A single tryptophan sits among leucines and phenylalanines on a largely helical face of our target, an HPt domain-containing protein from the TACK group of archaea.

Here is the target: MSLVSKKETEEFLETLFRNRLTEAERILQQLTEKYPEDSRYLHALRGIYLSYVGEDKDSLLHTIYTNEIHRKNIRKIAEHFKTLEGLLGLNDRFFQAWQTVLSLVDKLPEPQKIKPQQTSYT

Here is our starting binder, a nanobody: EVQLLESGGGLVQPGGSLRLSCAASGRTFRPLLMGWFRQAPGKGREFVATILLFEGETYYGDSVKGRFTISRDNSKNTAYLQMNSLRAEDTAVYYCAADVLLLGSTPVNPGELYWGQGTQVTVSS

Predicted complex (target, then binder):
Amino acid sequence: MSLVSKKETEEFLETLFRNRLTEAERILQQLTEKYPEDSRYLHALRGIYLSYVGEDKDSLLHTIYTNEIHRKNIRKIAEHFKTLEGLLGLNDRFFQAWQTVLSLVDKLPEPQKIKPQQTSYT
Amino acid sequence: EVQLLESGGGLVQPGGSLRLSCAASGRTFRPLLMGWFRQAPGKGREFVATILLFEGETYYGDSVKGRFTISRDNSKNTAYLQMNSLRAEDTAVYYCAADVLLLGSTPVNPGELYWGQGTQVTVSS
Repeated sequence: MSLVSKKETEEFLETLFRNRLTEAERILQQLTEKYPEDSRYLHALRGIYLSYVGEDKDSLLHTIYTNEIHRKNIRKIAEHFKTLEGLLGLNDRFFQAWQTVLSLVDKLPEPQKIKPQQTSYT
Repeated sequence: EVQLLESGGGLVQPGGSLRLSCAASGRTFRPLLMGWFRQAPGKGREFVATILLFEGETYYGDSVKGRFTISRDNSKNTAYLQMNSLRAEDTAVYYCAADVLLLGSTPVNPGELYWGQGTQVTVSS
């Protein structure tokens, strides 16, 4: 069974974060055609695309890029998702897609649609 | 710190329904998931249901699929477990569990899940 790779995930996210929205959607379509049996993984990536384009302030990526968060905490959350998958008895590509996305946050460019906001008290 | 506030347990007849809730509160955090585990007397802790709060995806243990529904209200950092068609074997203490992303510049140990104190659910005629 062929599965979406971490490299392909990174390329999609880089394209998306650089605001190449039509190209990012095309990448998702190409991946969907290339990996018809990995639909749960692509469901997660398509959700990310839609939340980014729609500027969903409730998305996890919005939280990560608009708040002060130490990089070690983000990397540890990615590792924790893998541990949680085992604890919960899951083997689900949607969950694994998020583990992969979180592991890539340190390598990705700053997303052009998501801007940090400075607050003194929150 | 993060605190979990649980409610909704009680005594119910077989075939009945109960709704559990679990609200996370505390310092600056982003909830990632919430869920329930349960423990019947003399048994180990069993996974019941979880929801990814940041995405809405739900997962269920095999023994409760089709009968229980987990949902969220992100404006309140709250998850709900609707338990329908309850059976005697659902009698247990139900523990809310949560995982969160702590905000701020200080690195933290990602640690274990946060746990509630437990809510008794008793299904008896």

Every structure is modelled, and every effect on binding is computed from those models rather than measured. Numbering runs sequentially along each chain, without an antibody scheme. Edited residues are always the binder's, and the partners they touch are the target's. We compare each variant with the baseline, the best design so far.

We begin with L32G, Y59D and P107R. Leu32 lies against Leu60, Ile77 and Phe81, Tyr59 meets Leu90 and hydrogen-bonds to Asp92, and Pro107 touches His70 and Lys72. Computed binding goes down sharply. No reliable binding arrangement emerges, perhaps because so much nonpolar surface is gone.

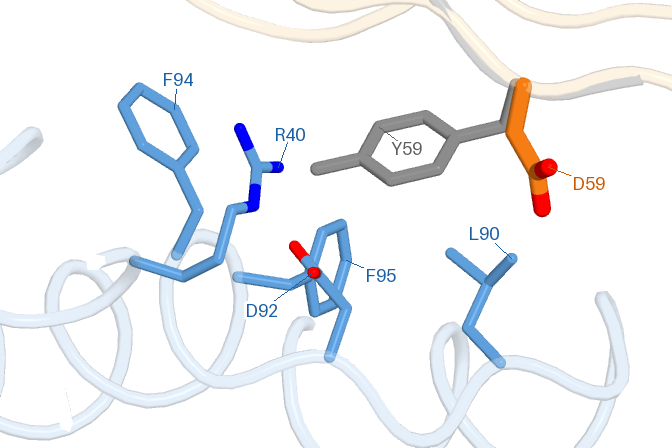
Y59D, laid onto the earlier pose, with the old side chain gray, the new one orange, and target residues including Leu90 and Asp92 blue. Only one of the repeated predictions is pictured each time, with dashes for its possible hydrogen bonds; the text goes by what most predictions agree on, which may be fewer bonds.

Next come T58R, L101I and T106G. Thr58 has no regular partner, Leu101 touches Ile69 and Ile77, and the Thr106 backbone hydrogen-bonds to Asn73. Predicted affinity is higher, and this becomes the baseline. The binder shifts, with Ile101 against Lys76, Ile77 and His80, while Arg58 and Gly106 make no lasting contact. Isoleucine may fit this helix better, but we cannot separate the three edits.

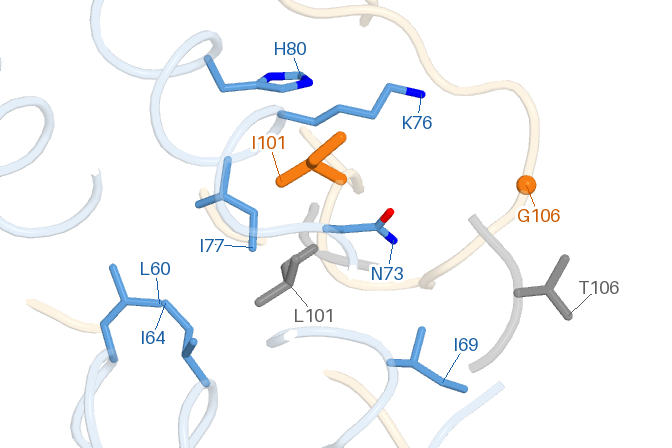
L101I and T106G, with target Ile69, Asn73, Lys76, Ile77 and His80.

Now take F54S, E57T and G111S. Phe54 touches Leu60 and Thr63, Glu57 engages Arg40, His43 and Phe94, and the Gly111 backbone bonds to His80. The combination is predicted to be very damaging. Ser54 hydrogen-bonds to Asp56, but Thr57 and Ser111 only graze the target. That probably cannot repay the loss of an aromatic ring and the salt bridge to Arg40.

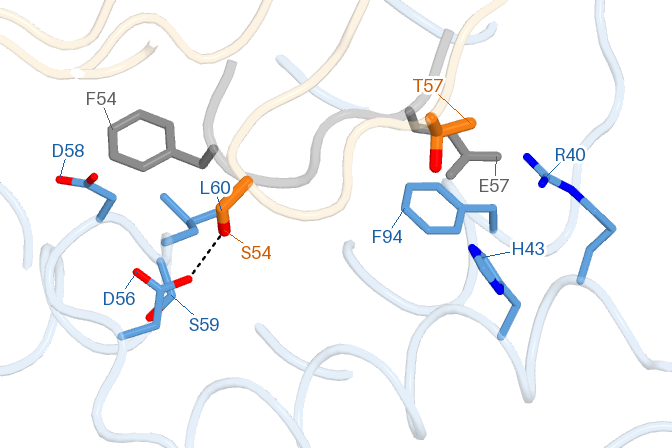
F54S and E57T, with target Arg40, His43, Asp56 and Leu60.

D99Y replaces an aspartate that touches and hydrogen-bonds to His80. Computed binding goes up, and we keep the edit. In a shifted pose, Tyr99 still bonds to His80 and also reaches Phe81 and Leu84. Tyrosine plausibly suits this mixed patch by offering a polar group along with a broad ring.

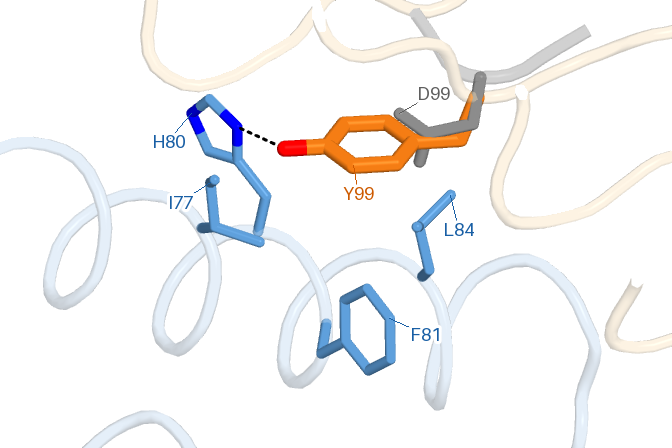
D99Y, with target His80, Phe81 and Leu84.

Consider R30K, E55G, E57K and L113P. Arg30 hydrogen-bonds to Thr63 and the backbone of Asp58 and Ser59. Glu55 rests on Phe94 and Trp98, Glu57 pairs with Arg40, and Leu113 brushes Leu84 and Leu87. Predicted affinity is far lower, and the binder's placement becomes uncertain. One suspect is Lys57, which would set a positive charge beside the target's Arg40.

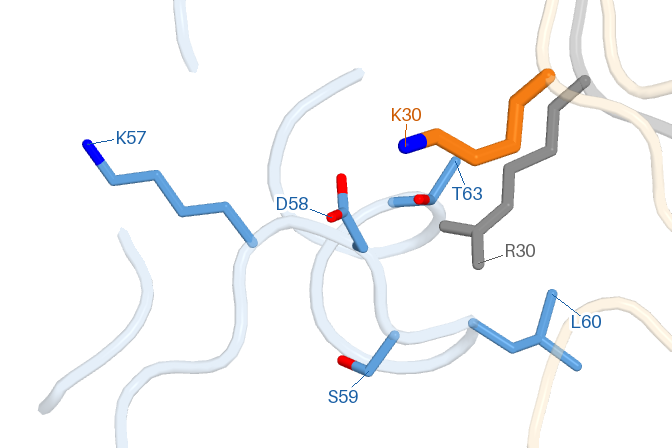
R30K, with target Asp58, Ser59 and Thr63.

What about Y59D alone? Tyr59 currently contacts Leu90, Asp92 and Phe95. Computed binding goes down steeply, with no dependable pose. The likely trouble is twofold: the ring disappears, and a negative charge faces the target's Asp92.

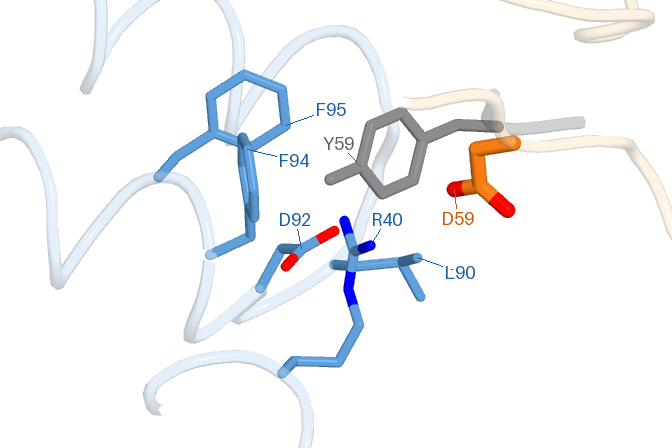
Y59D, with target Leu90, Asp92 and Phe95.

F54L changes the ring lying among Leu60, Phe81 and Trp98. This is predicted to be severely damaging. The binder moves, and Leu54 retains only Leu60. Being hydrophobic seems insufficient here, since leucine misses both aromatic partners.

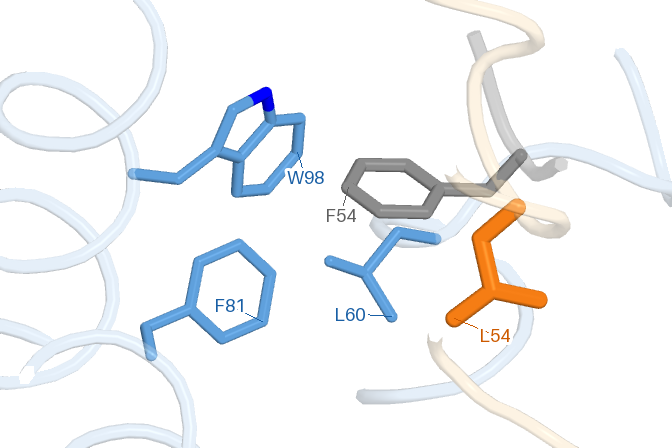
F54L, with target Leu60, Phe81 and Trp98.

L33R replaces a leucine in faint contact with Leu84 and Phe95. Predicted affinity is much lower, and no convincing complex forms. Even a lightly used position may be too enclosed by nonpolar residues to accept a long, charged side chain.

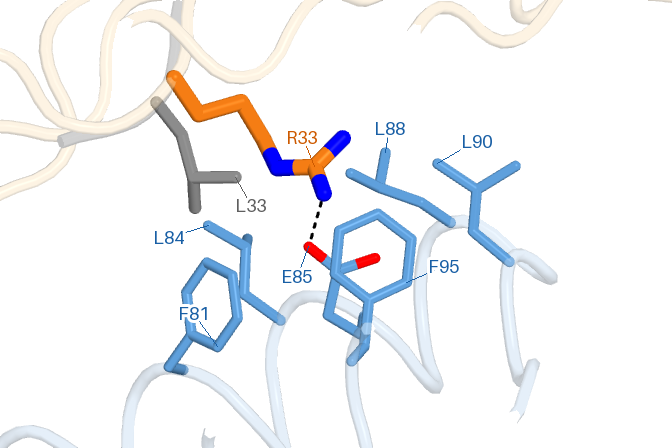
L33R, with target Leu84, Leu88 and Phe95.

Another variant combines Y59R, G104L and P107S. Tyr59 sits against Leu90, Asp92 and Phe95, Gly104 has no consistent partner, and Pro107 touches His70. Computed binding goes a long way down. Arg59 forms a salt bridge with Asp92 and keeps Phe95 but loses Leu90, while Leu104 skims Ile69 and Ser107 disengages. The new charge pair apparently cannot offset the lost packing and altered pose.

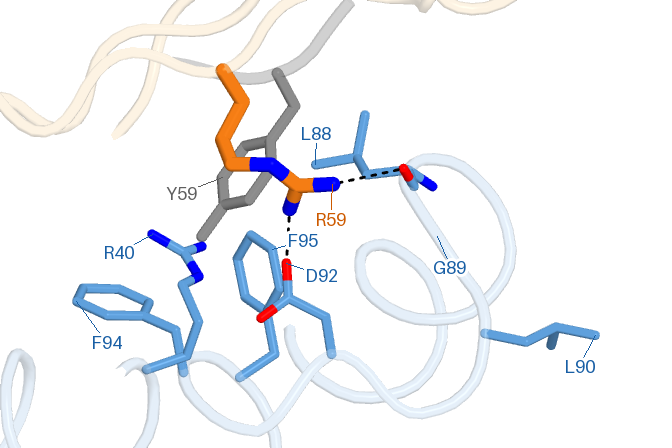
Y59R, with target Leu90, Asp92 and Phe95.

We turn to L33V, S105L, P107V and E112D. Leu33 grazes Leu84 and Phe95, Pro107 touches His70, and the other two lack regular partners. The set is predicted to be advantageous, so all four enter the baseline. Val33 meets Leu88 and Val107 touches both Glu68 and His70, while Leu105 and Asp112 stay unengaged. The binder's Thr50 also gains a hydrogen bond to the Leu88 backbone. The valines may improve the fit, though neither is tested alone.

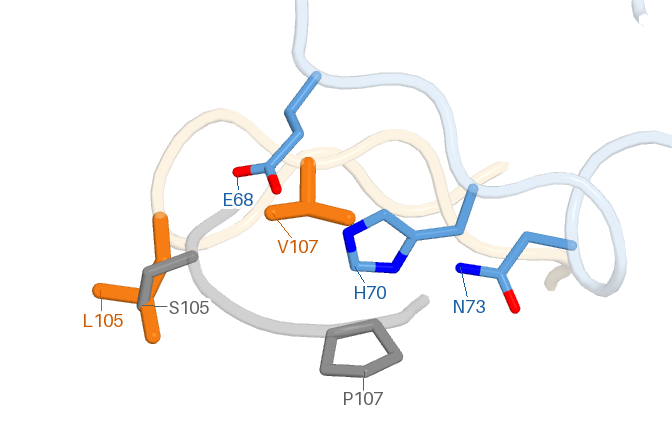
P107V and S105L, with the old binder laid onto the new pose beside target Glu68, His70 and Asn73.

Now we try R30A, V33A, L103Y and N109Y. Arg30 bonds to Asp58, Ser59 and Thr63, Val33 touches Leu88, Leu103 touches Thr63, and Asn109 bonds to Asn73. Predicted affinity is far lower. The binder repositions, with Ala30 just reaching His70, Ala33 on Leu84, Tyr103 on Ile69 and the Tyr109 backbone bonded to His80. Losing the arginine's hydrogen bonds probably contributes.

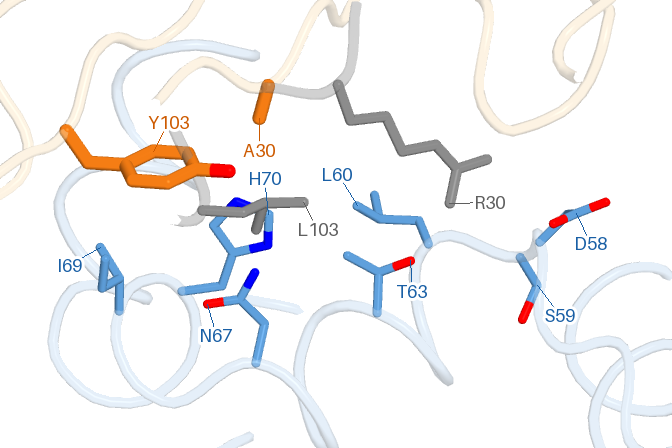
R30A and L103Y, with target Asp58, Ser59, Thr63 and Ile69.

I101P edits the residue resting on Ile77. Computed binding goes down heavily. Pro101 makes only glancing contact with His70 and Ile77, and the binder's Leu32 leaves Phe81 as the pose changes. Proline's short, rigid ring may both reduce reach and reshape the binder's CDR3 loop.

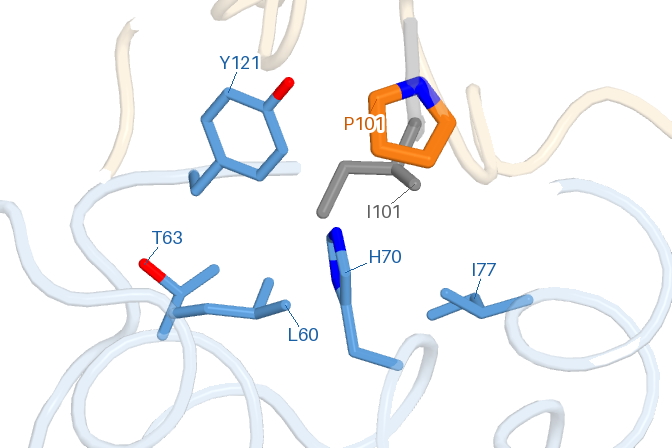
I101P, with target His70 and Ile77.

Take R30H, L32N, F54L and L103F together. Arg30 holds Asp58, Ser59 and Thr63, Leu32 and Phe54 share Leu60 and Phe81, Phe54 also meets Trp98, and Leu103 touches Thr63. The variant is predicted to be highly damaging, and its pose is unresolved. F54L was costly alone, and polar Asn32 at the same oily patch may add to that.

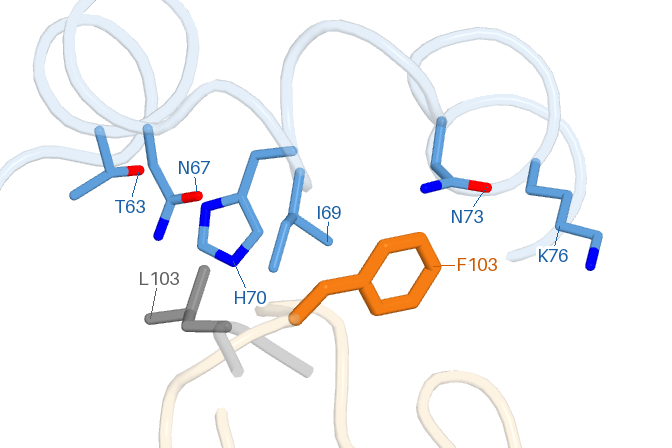
L103F, with target Thr63, Asn67 and Ile69.

Then come E55G, Y99A and G106N. Glu55 lies on Phe94 and Trp98, Tyr99 spans His80, Phe81 and Leu84, and Gly106 bonds backbone to backbone with Glu68. Predicted affinity is much lower. With no trustworthy pose, we can only infer that stripping two side chains leaves the target's aromatic residues poorly covered.

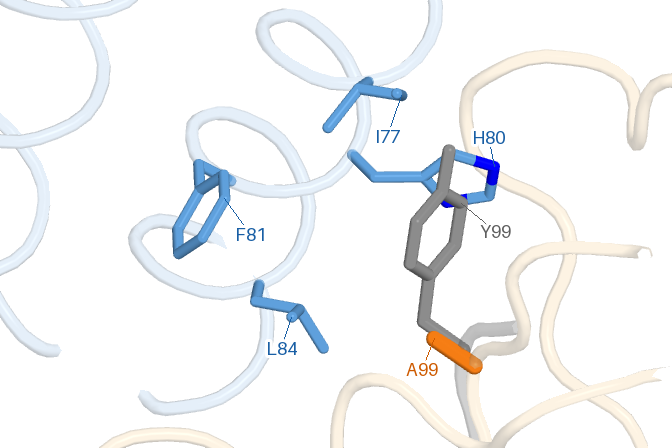
Y99A, with target His80, Phe81 and Leu84.

L32F enlarges the residue touching Leu60 and Phe81. Computed binding goes down sharply. Phe32 keeps both partners, so its own contacts do not explain the result. Rearrangements elsewhere, including a lost bond from the binder's Arg30 to Ser59, could reflect crowding.

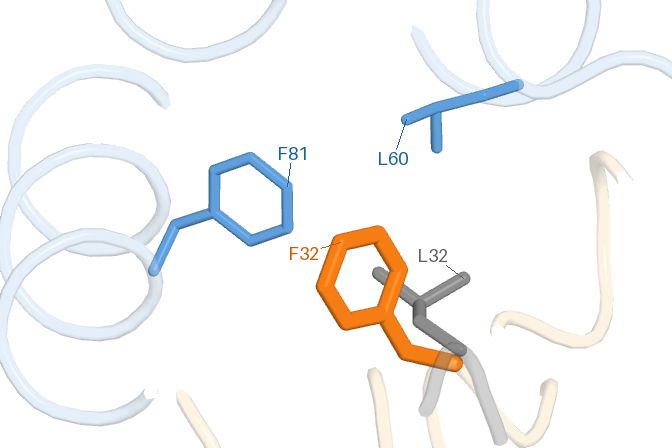
L32F, with target Leu60 and Phe81.

Next are V33L, Y99S, I101L and N109R. Val33 meets Leu88, Tyr99 covers His80, Phe81 and Leu84, Ile101 touches Ile77, and Asn109 bonds to Asn73. Together they are predicted to be very damaging. Leu33 moves to Leu84, Leu101 keeps Ile77, and Arg109 touches Asn73 without the bond. Ser99 still bonds to His80 and touches Leu84 but loses Phe81, hinting that tyrosine's ring matters beyond its hydroxyl.

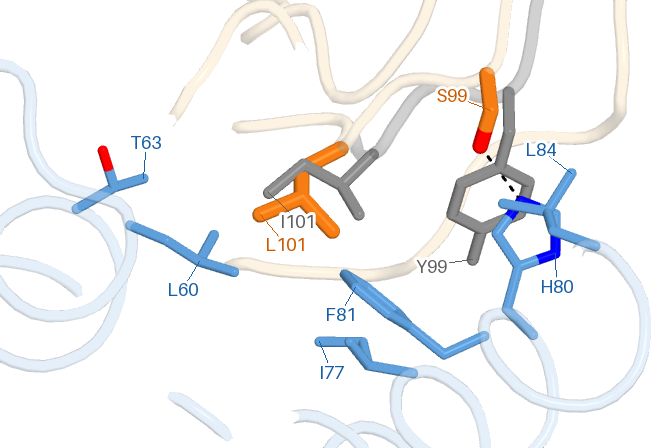
Y99S and I101L, with target Ile77, His80, Phe81 and Leu84.

Consider E57Q, L103F and G106P. Glu57 pairs with Arg40, bonds to His43 and touches Phe94, Leu103 meets Thr63, and Gly106 bonds to the Glu68 backbone. Predicted affinity is far lower. Gln57 keeps only Phe94, Phe103 moves to Ile69, and Pro106 loses the backbone bond. The missing polar links are a likely cause, since glutamine has no charge and proline no backbone hydrogen to donate.

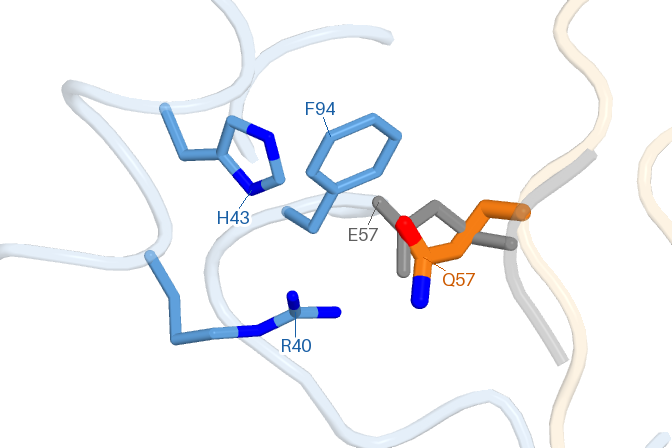
E57Q, with target Arg40, His43 and Phe94.

Now take F54I, Y59I and P110A. Phe54 contacts Leu60, Phe81 and Trp98, Tyr59 engages Leu90 and Asp92, and Pro110 lies against Asn73, Lys76 and Ile77. Computed binding goes down greatly. Ile54 keeps only Leu60 and Ala110 only Lys76, while Ile59 retains both neighbors without the hydrogen bond to Asp92. The smaller side chains probably leave the surface underfilled.

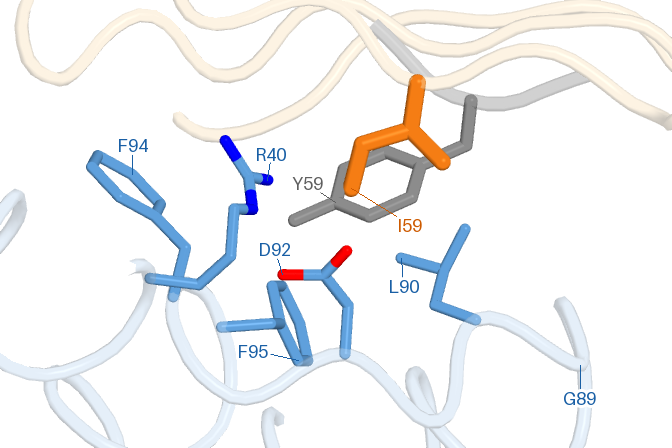
Y59I, with target Leu90 and Asp92.

The best design therefore carries L33V, T58R, D99Y, L101I, S105L, T106G, P107V and E112D. Its predicted affinity is far higher than the starting design's, and its interface is confidently modelled.

Here is its sequence: EVQLLESGGGLVQPGGSLRLSCAASGRTFRPLVMGWFRQAPGKGREFVATILLFEGERYYGDSVKGRFTISRDNSKNTAYLQMNSLRAEDTAVYYCAAYVILLGLGVVNPGDLYWGQGTQVTVSS

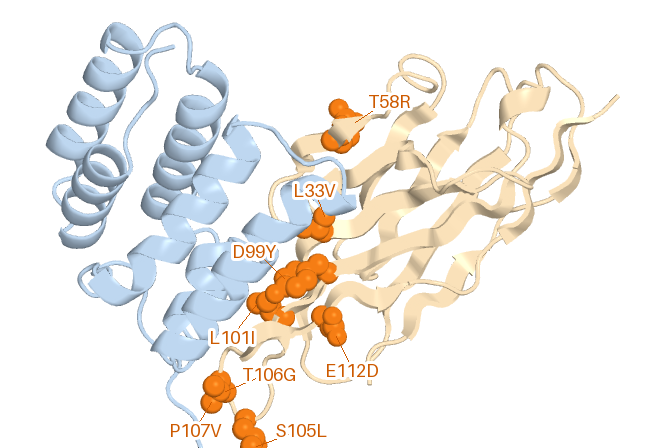
The whole final complex, with the target pale blue, the binder pale orange, and side chains that differ from the start as orange spheres.

So what does this target want? The predictions favor a closely fitted hydrophobic center: the binder's Phe54 against Leu60, Phe81 and Trp98, its Leu32 sharing Leu60 and Phe81, and its Tyr99 across His80, Phe81 and Leu84. They also favor Tyr59 at Leu90 and Asp92, and Ile101 on Ile77. Single edits support each of these choices.

Around that center, the evidence comes from combined edits and is less certain. It points to the binder's Arg30 bonding to the target backbone, its Glu57 pairing with Arg40, a compact nonpolar residue at 33, and glycine at 106. In the binder, the predictions argue against giving up the rings at 54, 59 or 99, enlarging Leu32 to phenylalanine, or placing arginine at 33, aspartate at 59 or proline at 101.